A minibinder against a Heyndrickxia head-tail connector protein

The starting design was an 88-residue minibinder that laid two helices against a largely helical site on a head-tail connector protein from Heyndrickxia. All structures and outcomes here were computed, with effects on binding inferred from modelled complexes rather than measured.

Target sequence, possibly one domain of the protein: MLLALIKKQLRIDGSEEDDLLTFYIDEAKETLKGKGIPEVKDSNTYNLAIMLLVMKRYENEGVEKGINDSLQTLILDLKAGALVEKNKSGGSE

Starting binder: SNAEKEDRAWIKGVRIAIPLTLLYLMAAGKSPSEIIKETARILRLHAARAKSPKRRRAVEELLRKLGELDPTKEEVEAFDEEVQRMIQ

The predicted pose of the binder on its target:
């Protein structure tokens, strides 16, 4: 689902970059995991962050500063949610 | 000015994130009412981080437009098209 939506947003019609974009999706998941944000199955904020990270990665040096600002907003919300879930499941670690 | 360019870039980031939110939620099969509610939540996250009056006004205008929509697919799609035109 995310691959098709990312391609639509980036106006990519063919399948030549599917493997690359799939790699970027997986890389984005690892990036968020490294920031303490585990994959959240039905989180709209999580999936939006993945899509923004892939757009940033795909465009390289052409990334809009605003994408970074929106990502920071989403990441802060996701970190707050991750902290809440950690406290429910086992207290402070 | 440099401050104006920074505000424009920040606002453009919001205008990029909103159509992406709508695209994702529609593909996820959310109802128009659910799409409006969740998009408003995302906009409010950005409003809380709007450090200038220009940034805040831009986000609040989108929230106002969103709040005026009837919960129909047609109105959500029209809002999406309007926001996309703002990016250009």
């Amino acid at each position: 689902m995310l691959l098709a939506l990312i391609k639509k947003q980036l106006r990519i019609d063919g399948s030549e970059e599917d493997d690359l974009l799939t790699f970027y999706i997986d890389e984005a998941k690892e990036t968020l995991k490294g920031k303490g944000i585990p994959e959240v199955k039905d989180s709209n904020t999580y999936n939006l962050a993945i899509m923004l990270l892939v757009m940033k990665r795909y465009e390289n040096e052409g990334v809009e500063k605003g994408i970074n600002d929106s990502l920071q907003t989403l990441i802060l919300d996701l970190k707050a949610g991750a902290l809440v879930e950690k406290n429910k499941s086992g207290g402070s670690e | 000015s440099n401050a104006e360019k920074e505000d424009r870039a920040w606002i453009k980031g919001v205008r990029i994130a909103i159509p992406l939110t709508l695209l994702y939620l529609m593909a996820a099969g959310k109802s128009p009412s659910e799409i409006i509610k969740e998009t408003a939540r995302i906009l409010r996250l950005h409003a809380a981080r709007a450090k200038s009056p220009k940034r805040r006004r831009a986000v609040e205008e989108l929230l106002r437009k969103l709040g005026e929509l009837d919960p129909t697919k047609e109105e959500v799609e029209a809002f999406d098209e309007e926001v996309q035109r703002m990016i250009q």

On the binder's first helix, Leu20 sat among the target's Gln9, Leu48, Met51, Leu52 and Met55, with Leu23 and Tyr24 engaged nearby. Its second helix met a more polar stretch of the target, from Ser70 to Asp77. Each candidate carried substitutions in the best binder so far, the incumbent, and was compared with it.

The first candidate changed arginine 49 to leucine. The arginine had hydrogen-bonded to the target's Gln72 and Thr73 and lain against Leu76. Predicted binding was weaker than the incumbent's. Leucine kept touching Thr73 and Leu76 but made no hydrogen bonds, although contacts alone could not establish the cause of the decline.

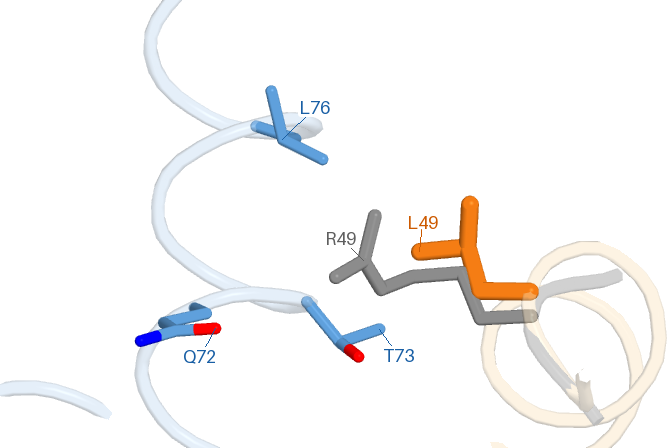
Arginine 49 (gray) to leucine (orange), with the target's Gln72, Thr73 and Leu76 in blue. These views use one predicted model apiece and draw its polar contacts as dashes; a bond that most other predictions lack is treated as absent in the text.

The next combined isoleucine 16 to alanine, leucine 23 to tyrosine and glutamate 38 to lysine. On the target, the isoleucine had grazed Met55, Glu64 and Ile67, the leucine had rested on Leu5 and Lys8, and the glutamate had hydrogen-bonded to Asn44. Predicted binding fell sharply. The complex could not be modelled reliably, so no single substitution could be blamed.

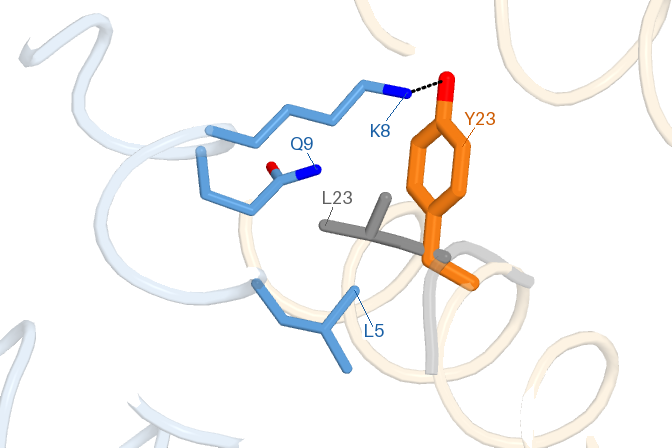
Leucine 23 to tyrosine, with the target's Leu5, Lys8 and Gln9.

Proline 19 to serine altered a first-helix residue with no consistent target contact. This candidate far outperformed the incumbent in the predictions and replaced it. Serine formed a hydrogen bond to the target's Gln9. Because proline lacks the amide hydrogen that helical backbone bonding needs, its removal may also have steadied the helix.

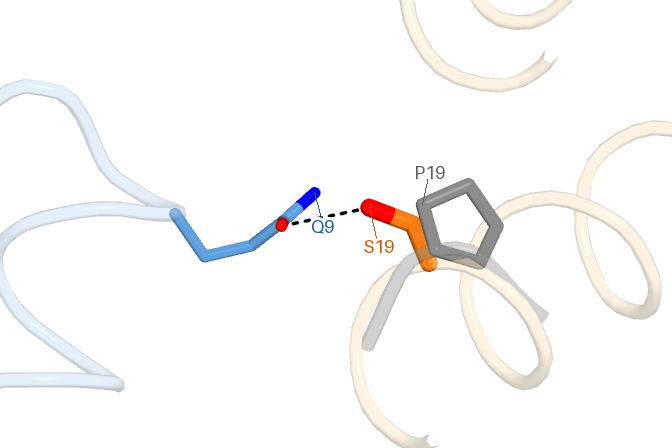
Proline 19 to serine, with the target's Gln9.

Alanine 17 to threonine enlarged a side chain that had only brushed the target's Leu48, Leu52 and Ser70. The model suggested enhanced recognition, and the substitution was kept. Threonine packed against Leu52 and hydrogen-bonded to Ser70. With both a methyl and a hydroxyl group, it probably suited this boundary between greasy and polar surface.

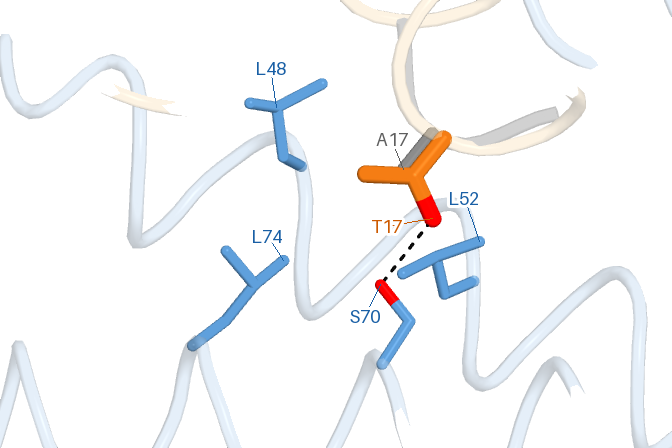
Alanine 17 to threonine, with the target's Leu48, Leu52, Ser70 and Leu74.

Alanine 28 to threonine modified a residue just within reach of the target's Met1. Predicted affinity was essentially unchanged, and the incumbent stayed. Threonine made fuller contact with Met1, but a flexible chain end may offer little to grip.

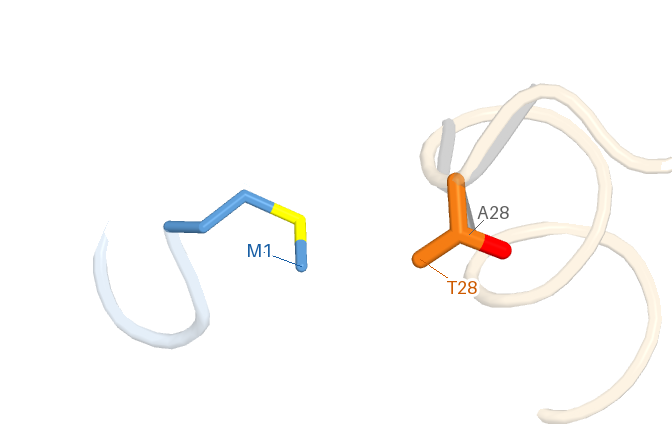
Alanine 28 to threonine, with the target's Met1.

Glycine 13 to arginine came with leucine 23 to methionine and arginine 49 to serine. The glycine had skirted the target's Gly66, Ile67 and Ser70, while the leucine met Leu5 and Lys8 and the arginine bonded to Gln72 and Thr73. Modelled binding strength was far below the incumbent's. Methionine retained leucine's partners and serine bonded only to Thr73. The binder's Lys12, Ile16 and Leu20 all lost contacts, perhaps because a bulky Arg13 displaced the helix, though its effect was not isolated.

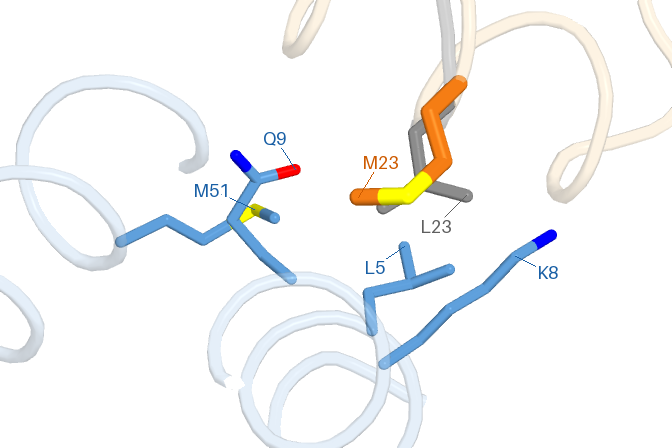
Leucine 23 to methionine, with the target's Leu5, Lys8, Gln9 and Met51.

Another candidate joined threonine 21 to leucine, arginine 41 to tyrosine and alanine 48 to glycine. The threonine had touched the target's Leu48, the arginine had a hydrogen bond to Thr45 and a salt bridge to Asp77, and the alanine had no regular partner. Predicted binding rose, and all three were carried forward. Tyrosine lay against Asp77 and hydrogen-bonded to it, while glycine remained out of contact. The binder's Leu21, Thr17 and Leu20 now gathered around the target's Leu48. Better hydrophobic burial was a plausible explanation, but the gain belonged to the set.

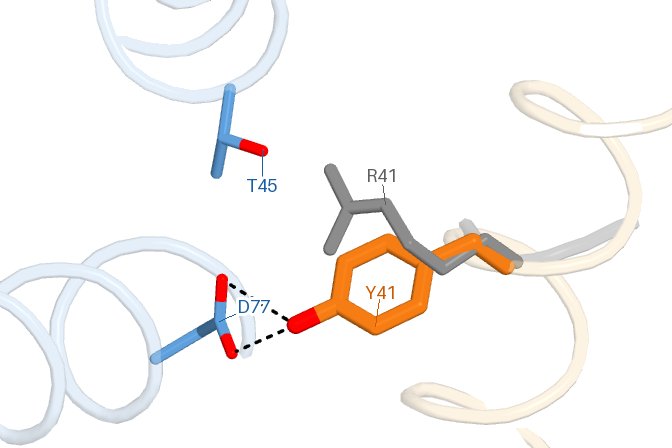
Arginine 41 to tyrosine, with the target's Thr45 and Asp77.

Alanine 28 to arginine, leucine 45 to serine and arginine 49 to aspartate were tried together. The old residues had respectively grazed the target's Met1, leaned on Asp77, and bonded to Gln72 and Thr73. The candidate fell far short of the incumbent in the predictions. Arg28 gained a salt bridge to the target's Asp42, but serine scarcely reached the surface and aspartate bonded only to Thr73. Lost packing and a negative charge brought near the target's Asp77 may both have contributed.

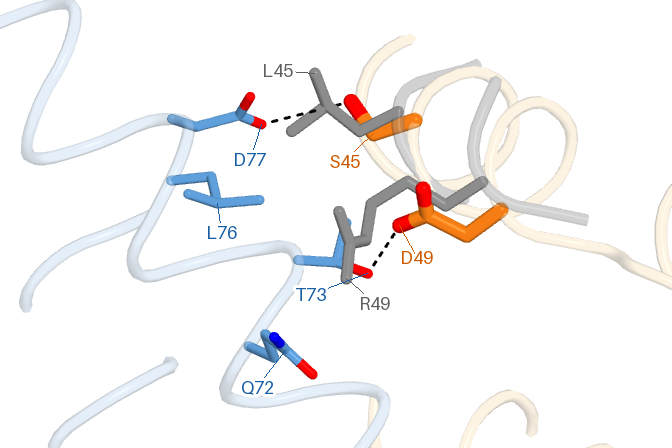
Arginine 49 to aspartate and leucine 45 to serine, with the target's Gln72, Thr73, Leu76 and Asp77.

Arginine 49 to valine again replaced the side chain bonded to the target's Gln72 and Thr73. The model indicated no real effect on recognition, and arginine stayed. Valine merely touched Thr73, so the hydrogen bonds appeared dispensable here. The contacts did not explain why leucine had fared worse in the starting design.

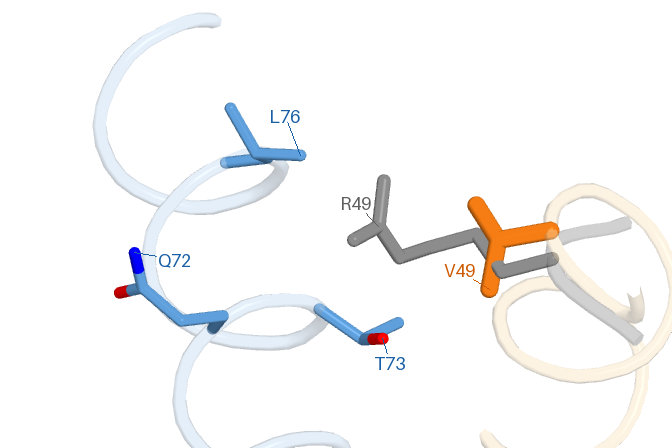
Arginine 49 to valine, with the target's Gln72, Thr73 and Leu76.

Glycine 13 to glutamate accompanied threonine 17 to aspartate and alanine 28 to glutamine. The glycine had lain near the target's Gly66, Ile67 and Ser70, the threonine had engaged Leu48, Leu52 and Ser70, and the alanine had brushed Met1. Predicted affinity was severely compromised, and no dependable binding arrangement emerged. Burying a carboxylate beside leucines is costly, which made Asp17 a suspect, although Glu13 might also have crowded the interface.

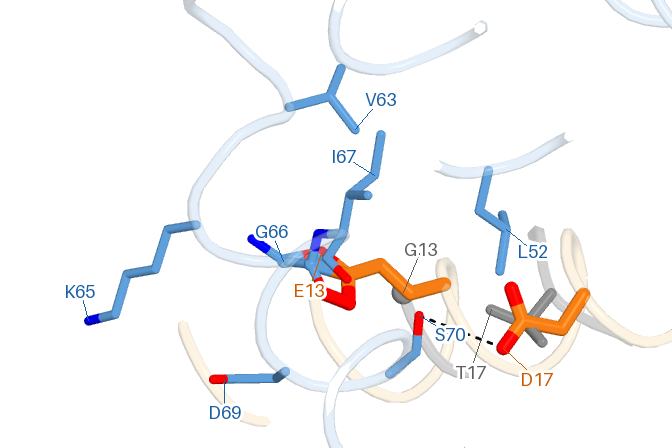
Threonine 17 to aspartate and glycine 13 to glutamate, with target residues including Leu52, Gly66, Ile67 and Ser70.

Leucine 20 to isoleucine reshaped the side chain nestled among the target's Gln9, Leu48, Met51 and Leu52. Computed binding strength seemed level with the incumbent's, so leucine remained. Isoleucine exchanged Leu52 for Met55, suggesting that this patch accepted either aliphatic shape.

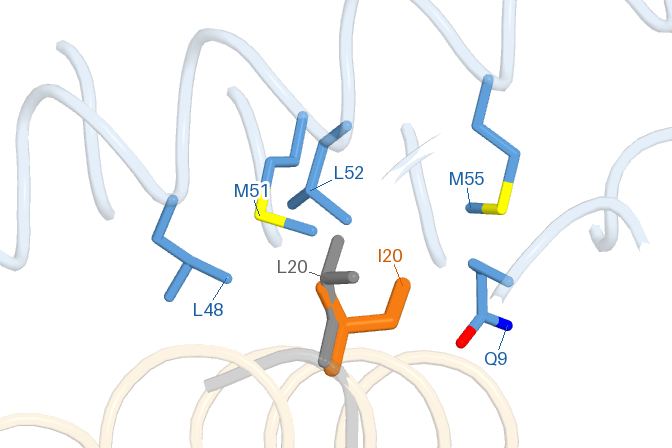
Leucine 20 to isoleucine, with the target's Gln9, Leu48, Met51, Leu52 and Met55.

Isoleucine 16 to leucine was combined with glutamate 38 to arginine and leucine 45 to alanine. The old residues had respectively packed against the target's Val63 and Ile67, grazed Asn44, and rested on Asp77. Predicted binding went down. Leu16 reached the target's Gln9, Leu52, Met55 and Ile67, and Arg38 hydrogen-bonded to Asn44. However, alanine no longer reached Asp77, and the binder's Leu20 and Leu23 each lost some packing, which may have outweighed the additions.

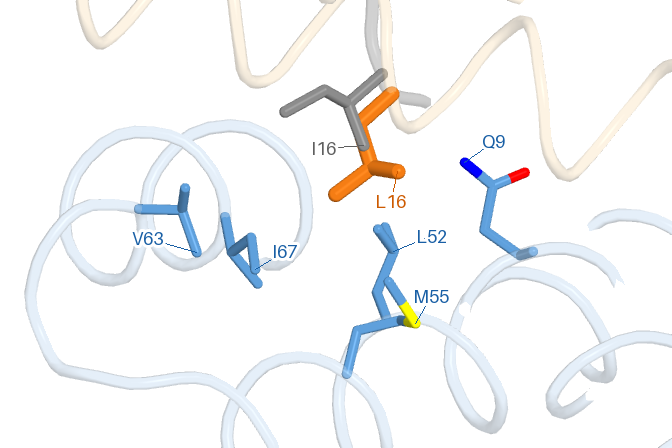
Isoleucine 16 to leucine, with the target's Gln9, Leu52, Met55, Val63 and Ile67.

Tyrosine 41 to arginine came with arginine 49 to glutamine and arginine 56 to leucine. The tyrosine had bonded to the target's Asp77 and Arg49 to Gln72 and Thr73, whereas Arg56, on the third helix, had no steady partner. Modelled binding paralleled that of the incumbent, which was retained. Arg41 recovered its links to Thr45 and Asp77, and glutamine simply touched Thr73. Unless the effects cancelled, either tyrosine or arginine could serve Asp77.

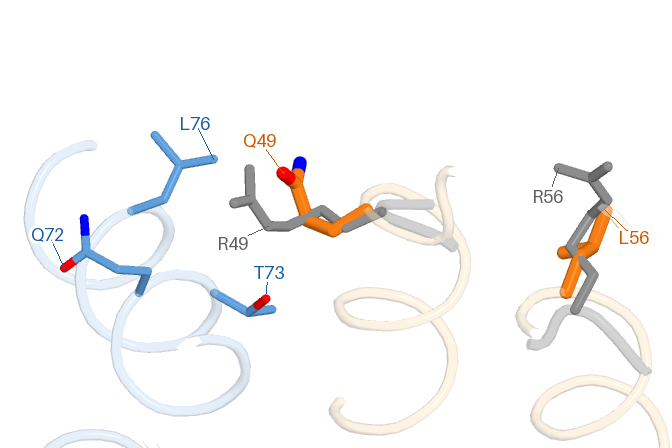
Arginine 49 to glutamine and arginine 56 to leucine, with the target's Gln72, Thr73 and Leu76.

Tyrosine 24 to lysine replaced a ring that spanned the target's Met1, Leu2, Leu5, Asn44, Asn47 and Met51 and hydrogen-bonded to Asn47. The model suggested that this hindered recognition. Lysine touched only Leu5 and Asn47 and lost the hydrogen bond. A slender, charged chain was probably a poor filler for this broad, partly hydrophobic hollow.

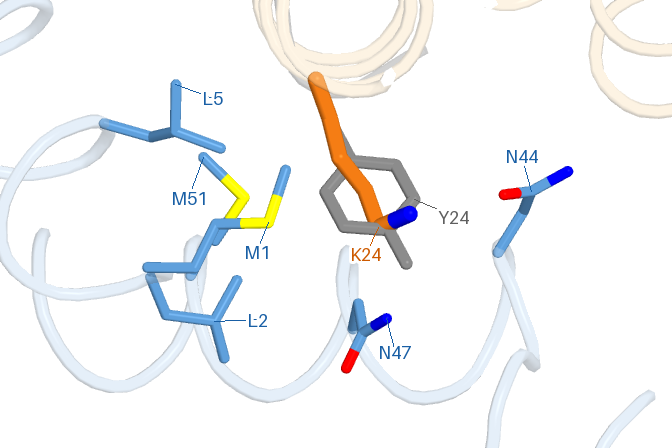
Tyrosine 24 to lysine, with the target's Met1, Leu2, Leu5, Asn44, Asn47 and Met51.

Arginine 49 to asparagine shortened the partner of the target's Gln72 and Thr73. Predicted affinity was spared but not improved, and the incumbent stood. Asparagine kept a hydrogen bond to Thr73 alone, a further hint that contact with Gln72 was optional.

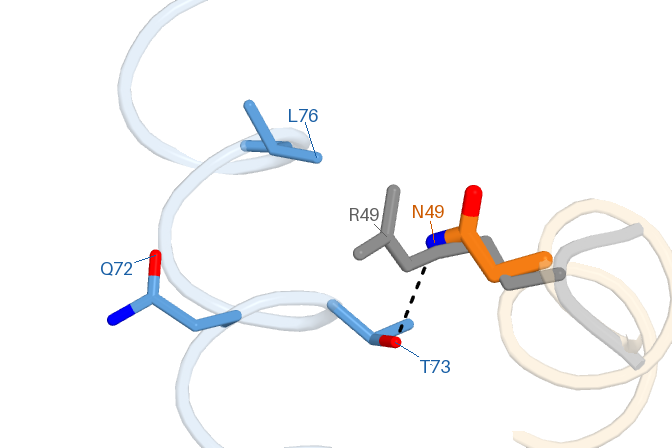
Arginine 49 to asparagine, with the target's Gln72, Thr73 and Leu76.

Threonine 17 to leucine joined leucine 20 to phenylalanine and arginine 49 to leucine. The first two positions had shared the target's Leu48 and Leu52, with the threonine also bonded to Ser70, while the arginine held Gln72 and Thr73. Predicted binding strength was much lower than the incumbent's. Leu17 extended to the target's Leu74, Phe20 exchanged Leu48 for Met55, and Leu49 touched only Thr73. Ser70 lost its hydrogen bonds to binder positions 17 and 46, though it gained one to the backbone of Gly13. The larger side chains may together have overfilled the center.

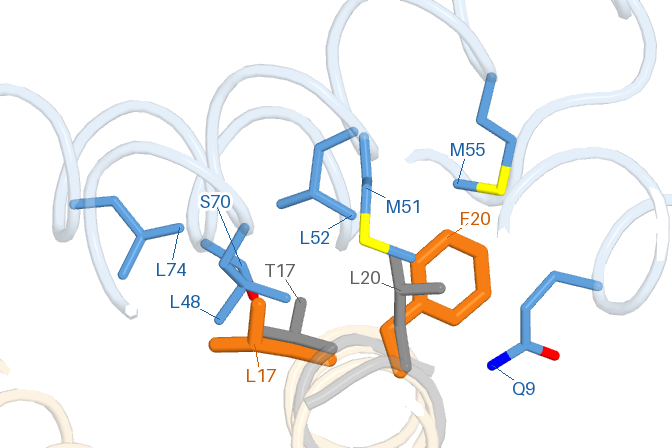
Leucine 20 to phenylalanine and threonine 17 to leucine, with target residues including Leu48, Met51, Leu52 and Ser70.

Lysine 30 to glutamine altered a loop residue only marginally in touch with the target's Asn44. Predicted binding stayed put, as did the incumbent. Glutamine was equally aloof, suggesting that this position contributed little.

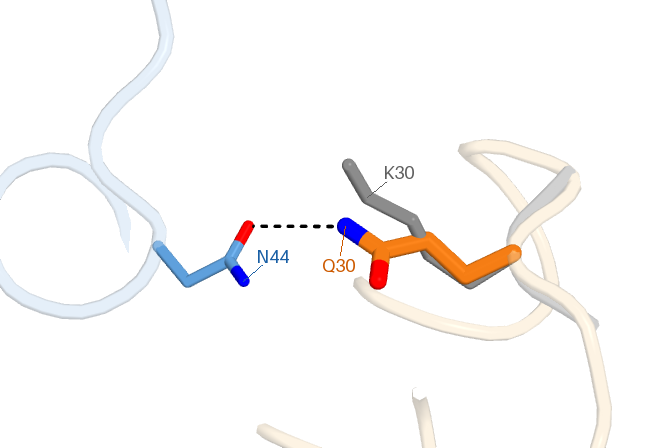
Lysine 30 to glutamine, with the target's Asn44.

The best design overall therefore carried Thr17, Ser19, Leu21, Tyr41 and Gly48. Its interface was modelled with confidence, and it was predicted to bind far better than the starting design.

Final binder: SNAEKEDRAWIKGVRITISLLLLYLMAAGKSPSEIIKETAYILRLHAGRAKSPKRRRAVEELLRKLGELDPTKEEVEAFDEEVQRMIQ

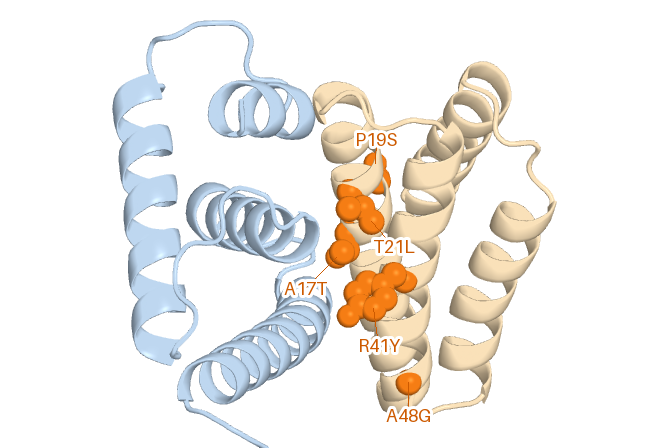
The final complex, with the target pale blue, the binder pale orange and the side chains that differ from the start as orange spheres.

The predictions favored a first helix fitted closely to the target's hydrophobic patch around Leu48, Met51 and Leu52. That meant leucine or isoleucine at binder position 20, threonine at 17 to bridge Leu52 and Ser70, and tyrosine at 24 to cover the hollow by Leu5 and Asn47, supported by Ile16, Leu21 and Leu23. Serine was much preferred to proline at 19, possibly for the helix's sake, since its bond to Gln9 was not a steady feature of the final model. On the second helix, His46 bonded to the target's Ser70, Leu45 rested on Asp77, and tyrosine or arginine at 41 supplied a hydrogen-bond donor for that aspartate. Position 49 accepted several side chains, though leucine fared worse.

The predictions argued most directly against proline at 19 and lysine at 24. Large charged residues at 13, aspartate at 17, added bulk at both 17 and 20, and small residues at 45 also looked unfavorable, but each was seen only alongside other substitutions.